# Interface mutations in a minibinder against a Bacteroides BT4734-like protein

The starting design was a 68-residue minibinder that sat against a largely helical surface of its target, a BT4734-like N-terminal domain-containing protein from Bacteroides.

Target sequence: MKRFSFFLAPVSNVVPHKTVGIEQIYNVIRGDYYRAATEELRRLIQEERVTQRDVQRFKSRNFDYATFSGEFSRRREDALLAHSGLLCLDFDHISQWQGGGHLQGVYGLRYALAHDASVDTALLFRSPGGDGLKWVVPIDLGQGTHADWFEVLSYYVSRNYGVETDPSGRDIARACYLPWDPDVLMY

Starting design: MKLSEIEVTDDNKEEYYKALSEFMDENVPKDEADSHRKKIAKTKGNKKKYKKALKKYALLAEFTFGKR

Predicted complex (target, then binder):
Amino acid sequence: MKRFSFFLAPVSNVVPHKTVGIEQIYNVIRGDYYRAATEELRRLIQEERVTQRDVQRFKSRNFDYATFSGEFSRRREDALLAHSGLLCLDFDHISQWQGGGHLQGVYGLRYALAHDASVDTALLFRSPGGDGLKWVVPIDLGQGTHADWFEVLSYYVSRNYGVETDPSGRDIARACYLPWDPDVLMY
Amino acid sequence: MKLSEIEVTDDNKEEYYKALSEFMDENVPKDEADSHRKKIAKTKGNKKKYKKALKKYALLAEFTFGKR
Repeated sequence: MKRFSFFLAPVSNVVPHKTVGIEQIYNVIRGDYYRAATEELRRLIQEERVTQRDVQRFKSRNFDYATFSGEFSRRREDALLAHSGLLCLDFDHISQWQGGGHLQGVYGLRYALAHDASVDTALLFRSPGGDGLKWVVPIDLGQGTHADWFEVLSYYVSRNYGVETDPSGRDIARACYLPWDPDVLMY
Repeated sequence: MKLSEIEVTDDNKEEYYKALSEFMDENVPKDEADSHRKKIAKTKGNKKKYKKALKKYALLAEFTFGKR
């Protein structure tokens, strides 16, 4: 099974708490564990009383995170113990996305990604702020490195969906915050 | 058999590039294919980098434009 590191908040805590799999992460995202922090962040954003810097500070302090790419001795690129065979693509600011026809926004893109013919979904969920998606996909490391696959998949989604990935996803040690999302998809 | 499933070697790299370039001419928009070829060409001074670039762009082109 695909295994990777889980870390407790804050993001400055770079020593892993557990090694976990997709099902464990699915269950905590779907459940109520992160609900209070997620709702507070979204309420703050909705009230327009916070800066983008305030949002990042809130996230870094209040959300546990995973390195879906693999198991680490600490969250650092040169400390990878074993790659999971997973890659996480991050999409930001997708309320403005128009995919053609009636597909638009976060829900439209989520539907499109979940139904992609070429890329299998392991996990798909909304970002903590709500206007983004995190798409965890399996990759064949026999065909290319993590960085190669990031470039390939970023090119692919740009062409097929007109959406750009967050370039930080190239970093194999990218911290991915874990929010509340009762609509999280696991395959 | 897809190019991205074939190992690039010192013996096959010339034929590999030719096949990749032909695939891109048939399947990839001209301006993008030209851009990819330019990026591959920049690596030609280093045998290891060149072989890696050939494999990467074969994967990129076939994954995006090829049939599964």

The binder's third helix supplied most of the interface. Its Leu59 and Phe63 lay against target Trp149 and Val152, while Leu60, Thr64 and Phe65 gathered around target Tyr155. Binder Glu32 and Lys56 formed salt bridges with target Arg159 and Glu151, respectively.

All structures and mutational effects were computed, and none was measured experimentally. Each trial was compared with its parent, the best design at that point.

## Trial 1: E5Y+F65M

Binder Glu5, in a loop, grazed target Gln143, and Phe65 rested against target Tyr155 and Arg159. Predicted binding was reduced, and the parent was kept. Tyr5 hydrogen-bonded to target Asp140, but Met65 made no lasting contact. The binder shifted, and its Glu32 and His36 lost their hydrogen bonds to target Tyr155. Losses around that tyrosine may have outweighed the new loop contacts.

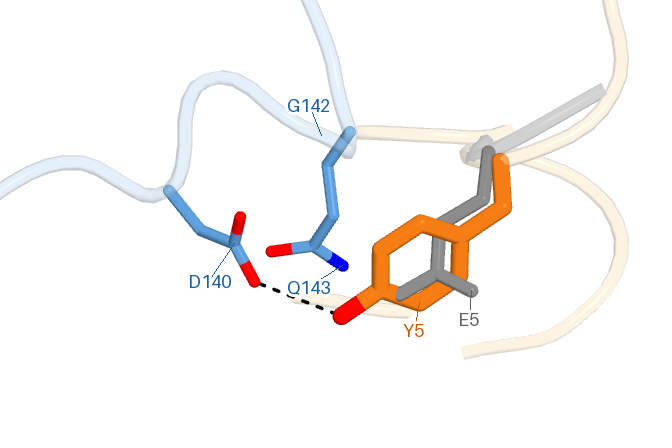
E5Y near target Asp140, Gly142 and Gln143, with the old binder overlaid on the new pose (old side chain gray, new orange, target residues blue). Here and below, any dashes link polar atoms that lie close in one sampled model; only those that persist from model to model count as bonds in the text.

## Trial 2: P29W

Binder loop residue Pro29 lay against target Arg159. Tryptophan produced a large predicted loss and was discarded. Despite its size, it only brushed Arg159, suggesting that the compact, rigid proline suited this loop better.

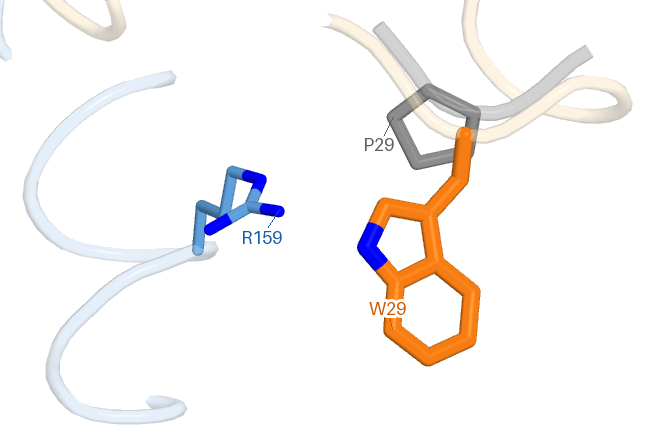
P29W beside target Arg159.

## Trial 3: T64V

Thr64, in binder helix 3, contacted target Tyr155 and Tyr156. Valine was predicted to strengthen binding and was carried forward. It touched the same tyrosines, while binder Ser4 gained a hydrogen bond to target Gln143 and binder His36 lost its bond to Tyr155. Exchanging a hydroxyl for a methyl group probably suited the aromatic surface while preserving the side chain's shape.

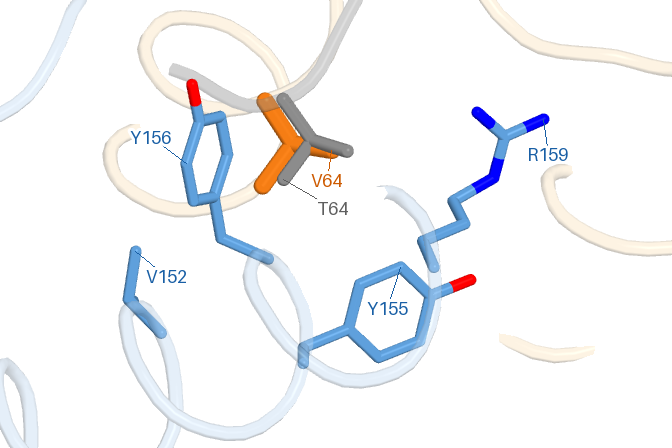
T64V among target Val152, Tyr155, Tyr156 and Arg159.

## Trial 4: L60F+F63L

Binder Leu60 touched target Val152 and Tyr155, and Phe63 nestled among target Ser118, Val119, Trp149, Val152, Leu153 and Tyr156. The swap greatly reduced predicted binding and was not retained. Phe60 additionally reached target Tyr156 and Arg159, but Leu63 kept only Ser118 and Val119. An underfilled hydrophobic pocket is a plausible cause, although the two mutations were not separated.

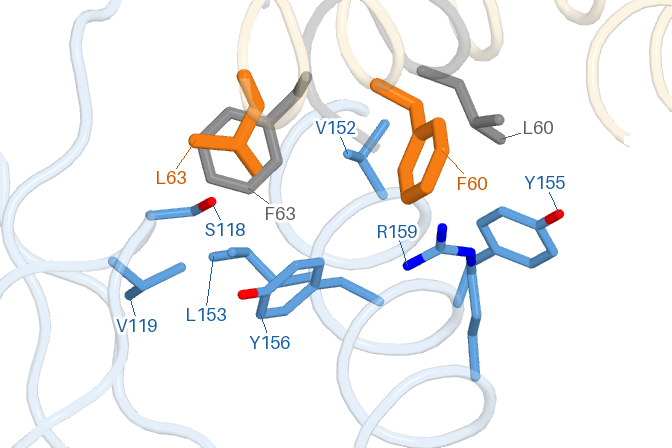
L60F+F63L with target Ser118, Val119, Val152, Leu153, Tyr155, Tyr156 and Arg159.

## Trial 5: L60I

Binder Leu60, which spanned target Val152 and Tyr155, was next changed alone. A large predicted loss followed, so leucine stayed. Ile60 still met Val152 but no longer reached Tyr155. Because these side chains are isomers, the result suggests that shape mattered here beyond hydrophobicity.

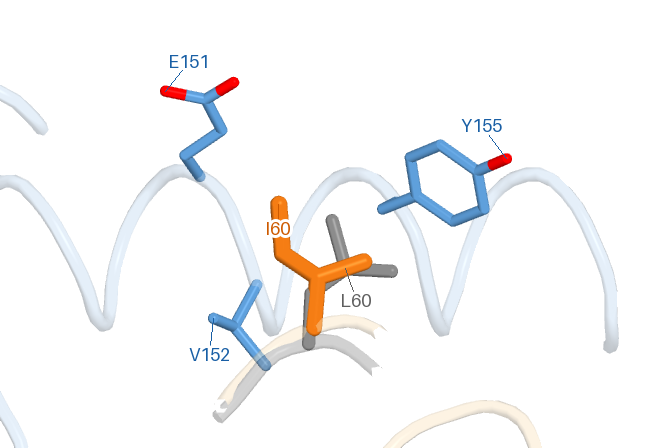
L60I near target Glu151, Val152 and Tyr155.

## Trial 6: V64L+F65M

Binder Val64 contacted target Tyr155 and Tyr156, and its neighbor Phe65 contacted Tyr155 and Arg159. The pair was predicted to weaken binding substantially and was dropped. The variant could not be placed reliably on the target, leaving no contacts to interpret. Extra bulk at position 64, loss of the ring at 65, or both may have been responsible.

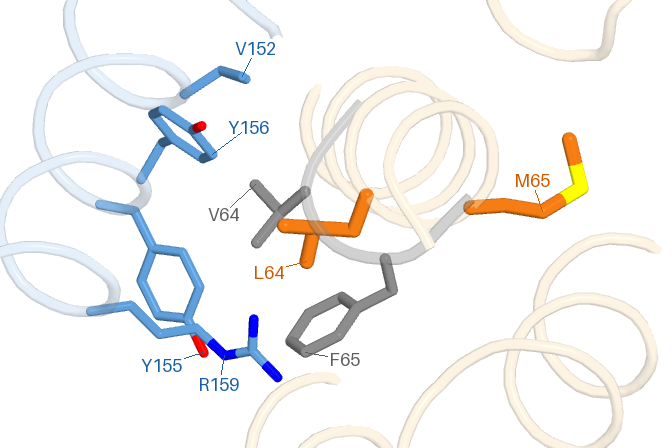
V64L+F65M with target Val152, Tyr155, Tyr156 and Arg159.

## Trial 7: K55Q+K56V

In binder helix 3, Lys55 hydrogen-bonded to the backbone of target Gly142 and touched Gln143, while Lys56 lay along target Asp148 and paired with Glu151. Predicted binding was reduced, and the parent stood. Gln55 had no persistent partner and Val56 kept only Asp148, although binder Lys52 gained a salt bridge to that aspartate. The lost polar contacts or valine's low helix propensity could have contributed.

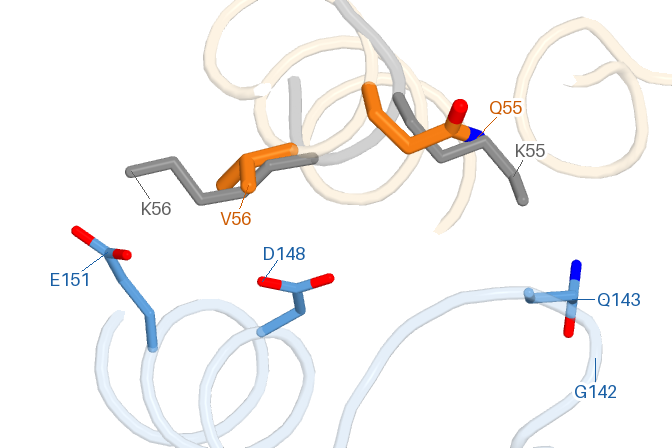
K55Q+K56V near target Gly142, Gln143, Asp148 and Glu151.

## Trial 8: K2Y+L60W

Binder loop residue Lys2 made marginal contact with target Gln143, and Leu60 sat against target Val152 and Tyr155. The predicted loss was large, and neither mutation was kept. Tyr2 remained peripheral, whereas Trp60 lost Val152 and binder Val64 lost target Tyr156. The bulky indole probably fitted poorly where leucine had sat, disturbing nearby packing.

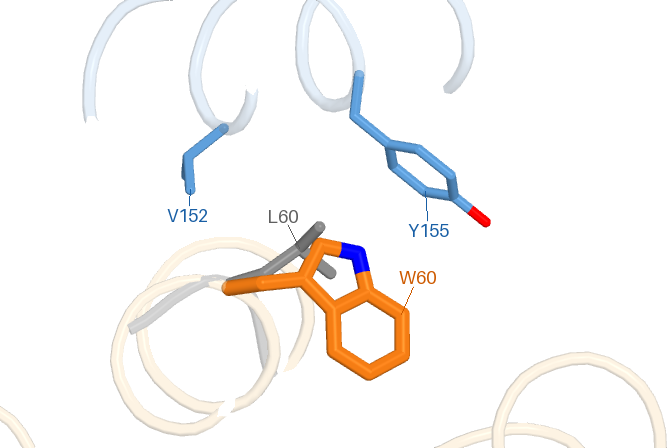
L60W beside target Val152 and Tyr155.

## Trial 9: E32L+K56E

Glu32, in binder helix 2, hydrogen-bonded to target Tyr155 and paired with Arg159, while binder Lys56 contacted target Asp148 and Glu151. Predicted binding was sharply reduced, and the variant was set aside. No dependable binding mode emerged. Leucine cannot make glutamate's polar contacts, and Glu56 would face two acidic target residues, so either mutation could have contributed.

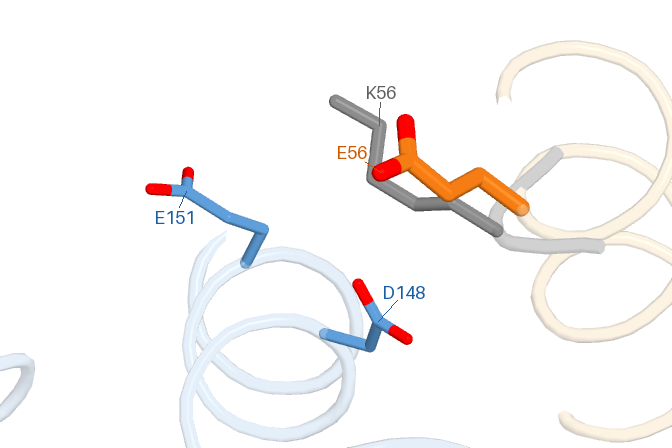
K56E with target Asp148 and Glu151.

## Trial 10: E5D+E32D

Two binder glutamates were shortened: Glu5, which touched target Gln143, and Glu32, which engaged target Tyr155 and Arg159. Predicted binding was essentially unchanged, so the parent remained. Asp5 hydrogen-bonded to Gln143 as binder Ser4 lost that bond, and it lay near the like charge of target Asp140. Asp32 kept the Tyr155 hydrogen bond but lost the salt bridge. These effects may have been small or may have cancelled.

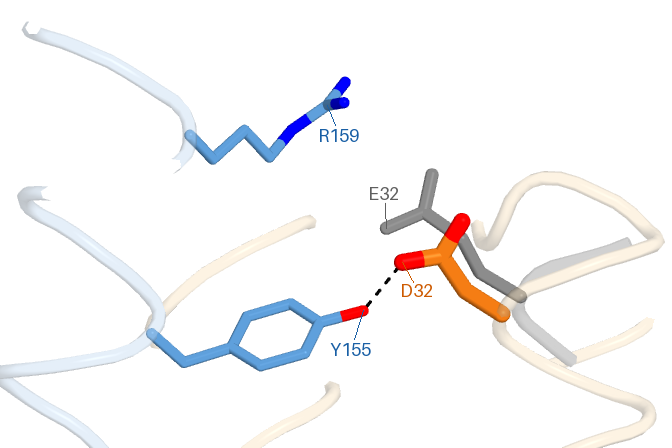
E32D beside target Tyr155 and Arg159.

## Trial 11: N46D+K52E+K56L

Binder Asn46, in a loop, and Lys52, in helix 3, had no consistent target contacts, whereas Lys56 touched target Asp148 and formed the Glu151 salt bridge. The combination gave a predicted gain and became the parent. Asp46 and Glu52 stayed unengaged, and Leu56 rested against Asp148. The salt bridge was thus dispensable in this setting. Leucine favors helices more than the valine tried earlier, which may have helped, but the contacts did not explain the gain or single out one mutation.

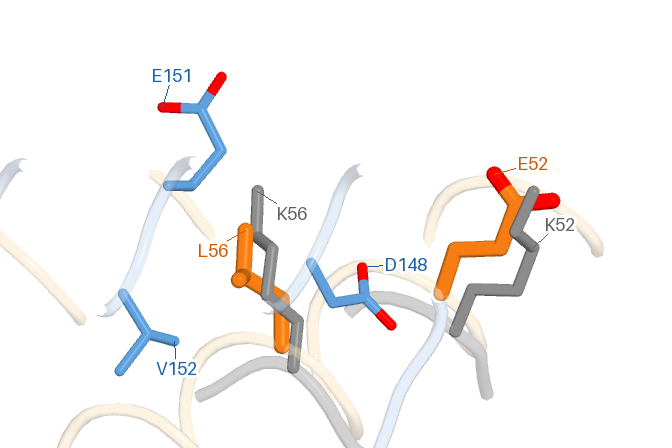
K52E+K56L with target Asp148, Glu151 and Val152.

## Trial 12: F65L

Binder Phe65 still leaned on target Tyr155 and Arg159. Leucine was predicted to weaken binding greatly and was rejected. The complex no longer had a well-defined arrangement. Together with both methionine-containing variants, this suggested a need for the aromatic ring, whose flat face can lie against tyrosine and arginine side chains.

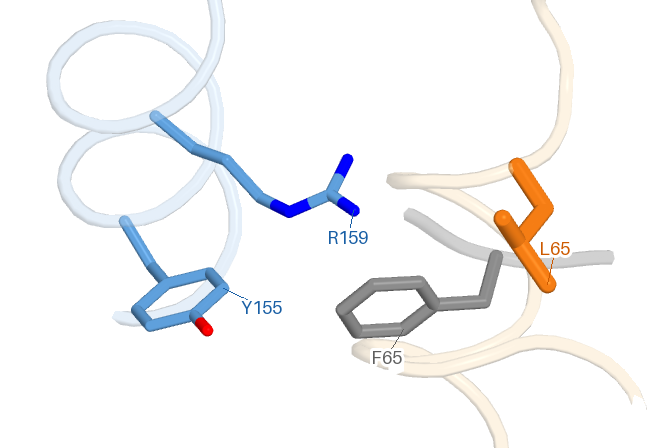
F65L with target Tyr155 and Arg159.

## Trial 13: K55I

In this parent, binder Lys55 only skimmed target Gly142 and Gln143. Isoleucine left predicted binding about the same and was not adopted. It made similarly faint contacts with target Gln143, Gly144 and Asp148, consistent with a tolerant position at the rim.

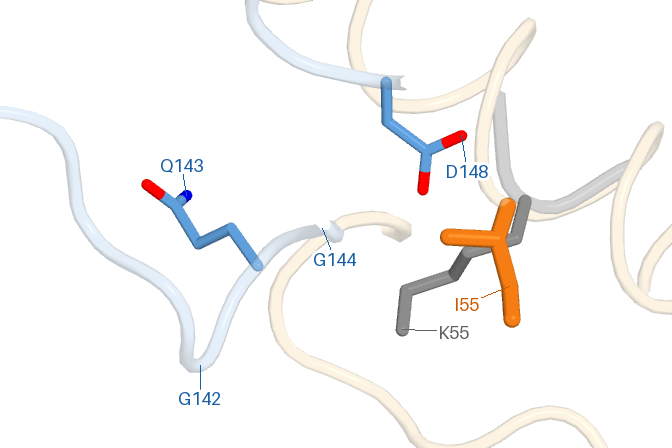
K55I near target Gly142, Gln143, Gly144 and Asp148.

## Trial 14: K55R+L59D

Binder Lys55 lay at the rim by target Gly142 and Gln143, while Leu59 was seated against target Gln143, Trp149 and Val152. The result was a large predicted loss, and the parent was retained. The variant's placement was too uncertain to assign contacts. Since position 55 had tolerated isoleucine, the likelier cause was the charge of Asp59 against a hydrophobic patch, though it was not tested alone.

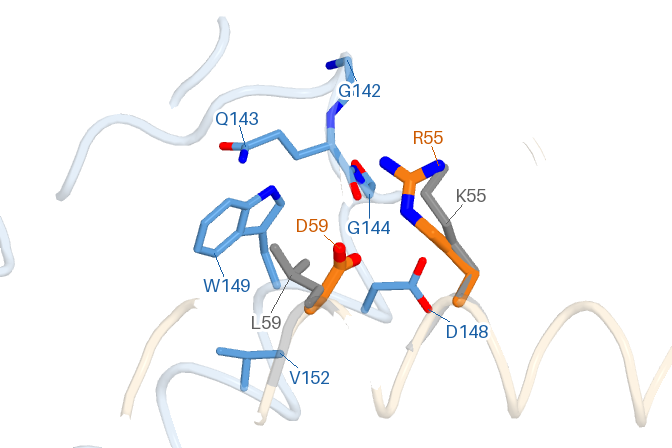
K55R+L59D overlaid on the earlier design's pose, with target Gly142, Gln143, Gly144, Asp148, Trp149 and Val152.

## Trial 15: E5D+H36F

Binder Glu5 lightly touched target Gln143, and His36, in helix 2, lay against target Tyr155. Predicted binding was improved, and both mutations were kept. Asp5 hydrogen-bonded to Gln143, and Phe36 maintained the Tyr155 contact. With histidine no longer hydrogen-bonding there, a nonpolar ring may have been the better partner. E5D had also appeared in a neutral pair, but neither mutation was isolated.

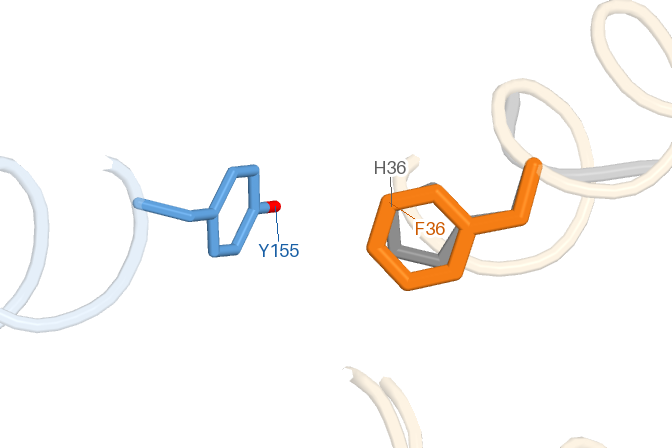
H36F beside target Tyr155.

## Final design: E5D+H36F+N46D+K52E+K56L+T64V

The trial 15 variant was the best overall, with a large predicted gain over the start and a confidently modelled interface.

Final sequence: MKLSDIEVTDDNKEEYYKALSEFMDENVPKDEADSFRKKIAKTKGDKKKYKEALKLYALLAEFVFGKR

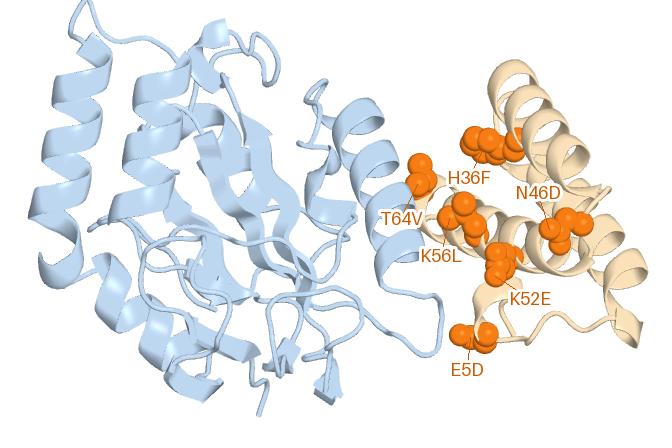
The final complex, with the target pale blue, the binder pale orange and side chains that differ from the start as orange spheres.

For this target, the predictions favored a closely fitted hydrophobic face on binder helix 3: Leu59 against target Trp149 and Val152, Leu60 across Val152 and Tyr155, and Phe63 in the pocket lined by Val119, Leu153 and Tyr156. Around target Tyr155, they favored a small nonpolar valine at binder position 64, an aromatic ring at 65 and possibly phenylalanine at 36. Acidic binder residues supplied the polar contacts, position 32 with target Tyr155 and Arg159 and position 5 with Gln143. Position 55 tolerated isoleucine, and 56 accepted leucine alongside two other mutations.

The clearest changes to avoid were tryptophan at binder position 29, isoleucine at 60 and leucine at 65, each of which alone caused a large predicted loss. Combined mutations also argued, less directly, against aromatics at 60, a smaller residue at 63, and negative charge at 56 or 59.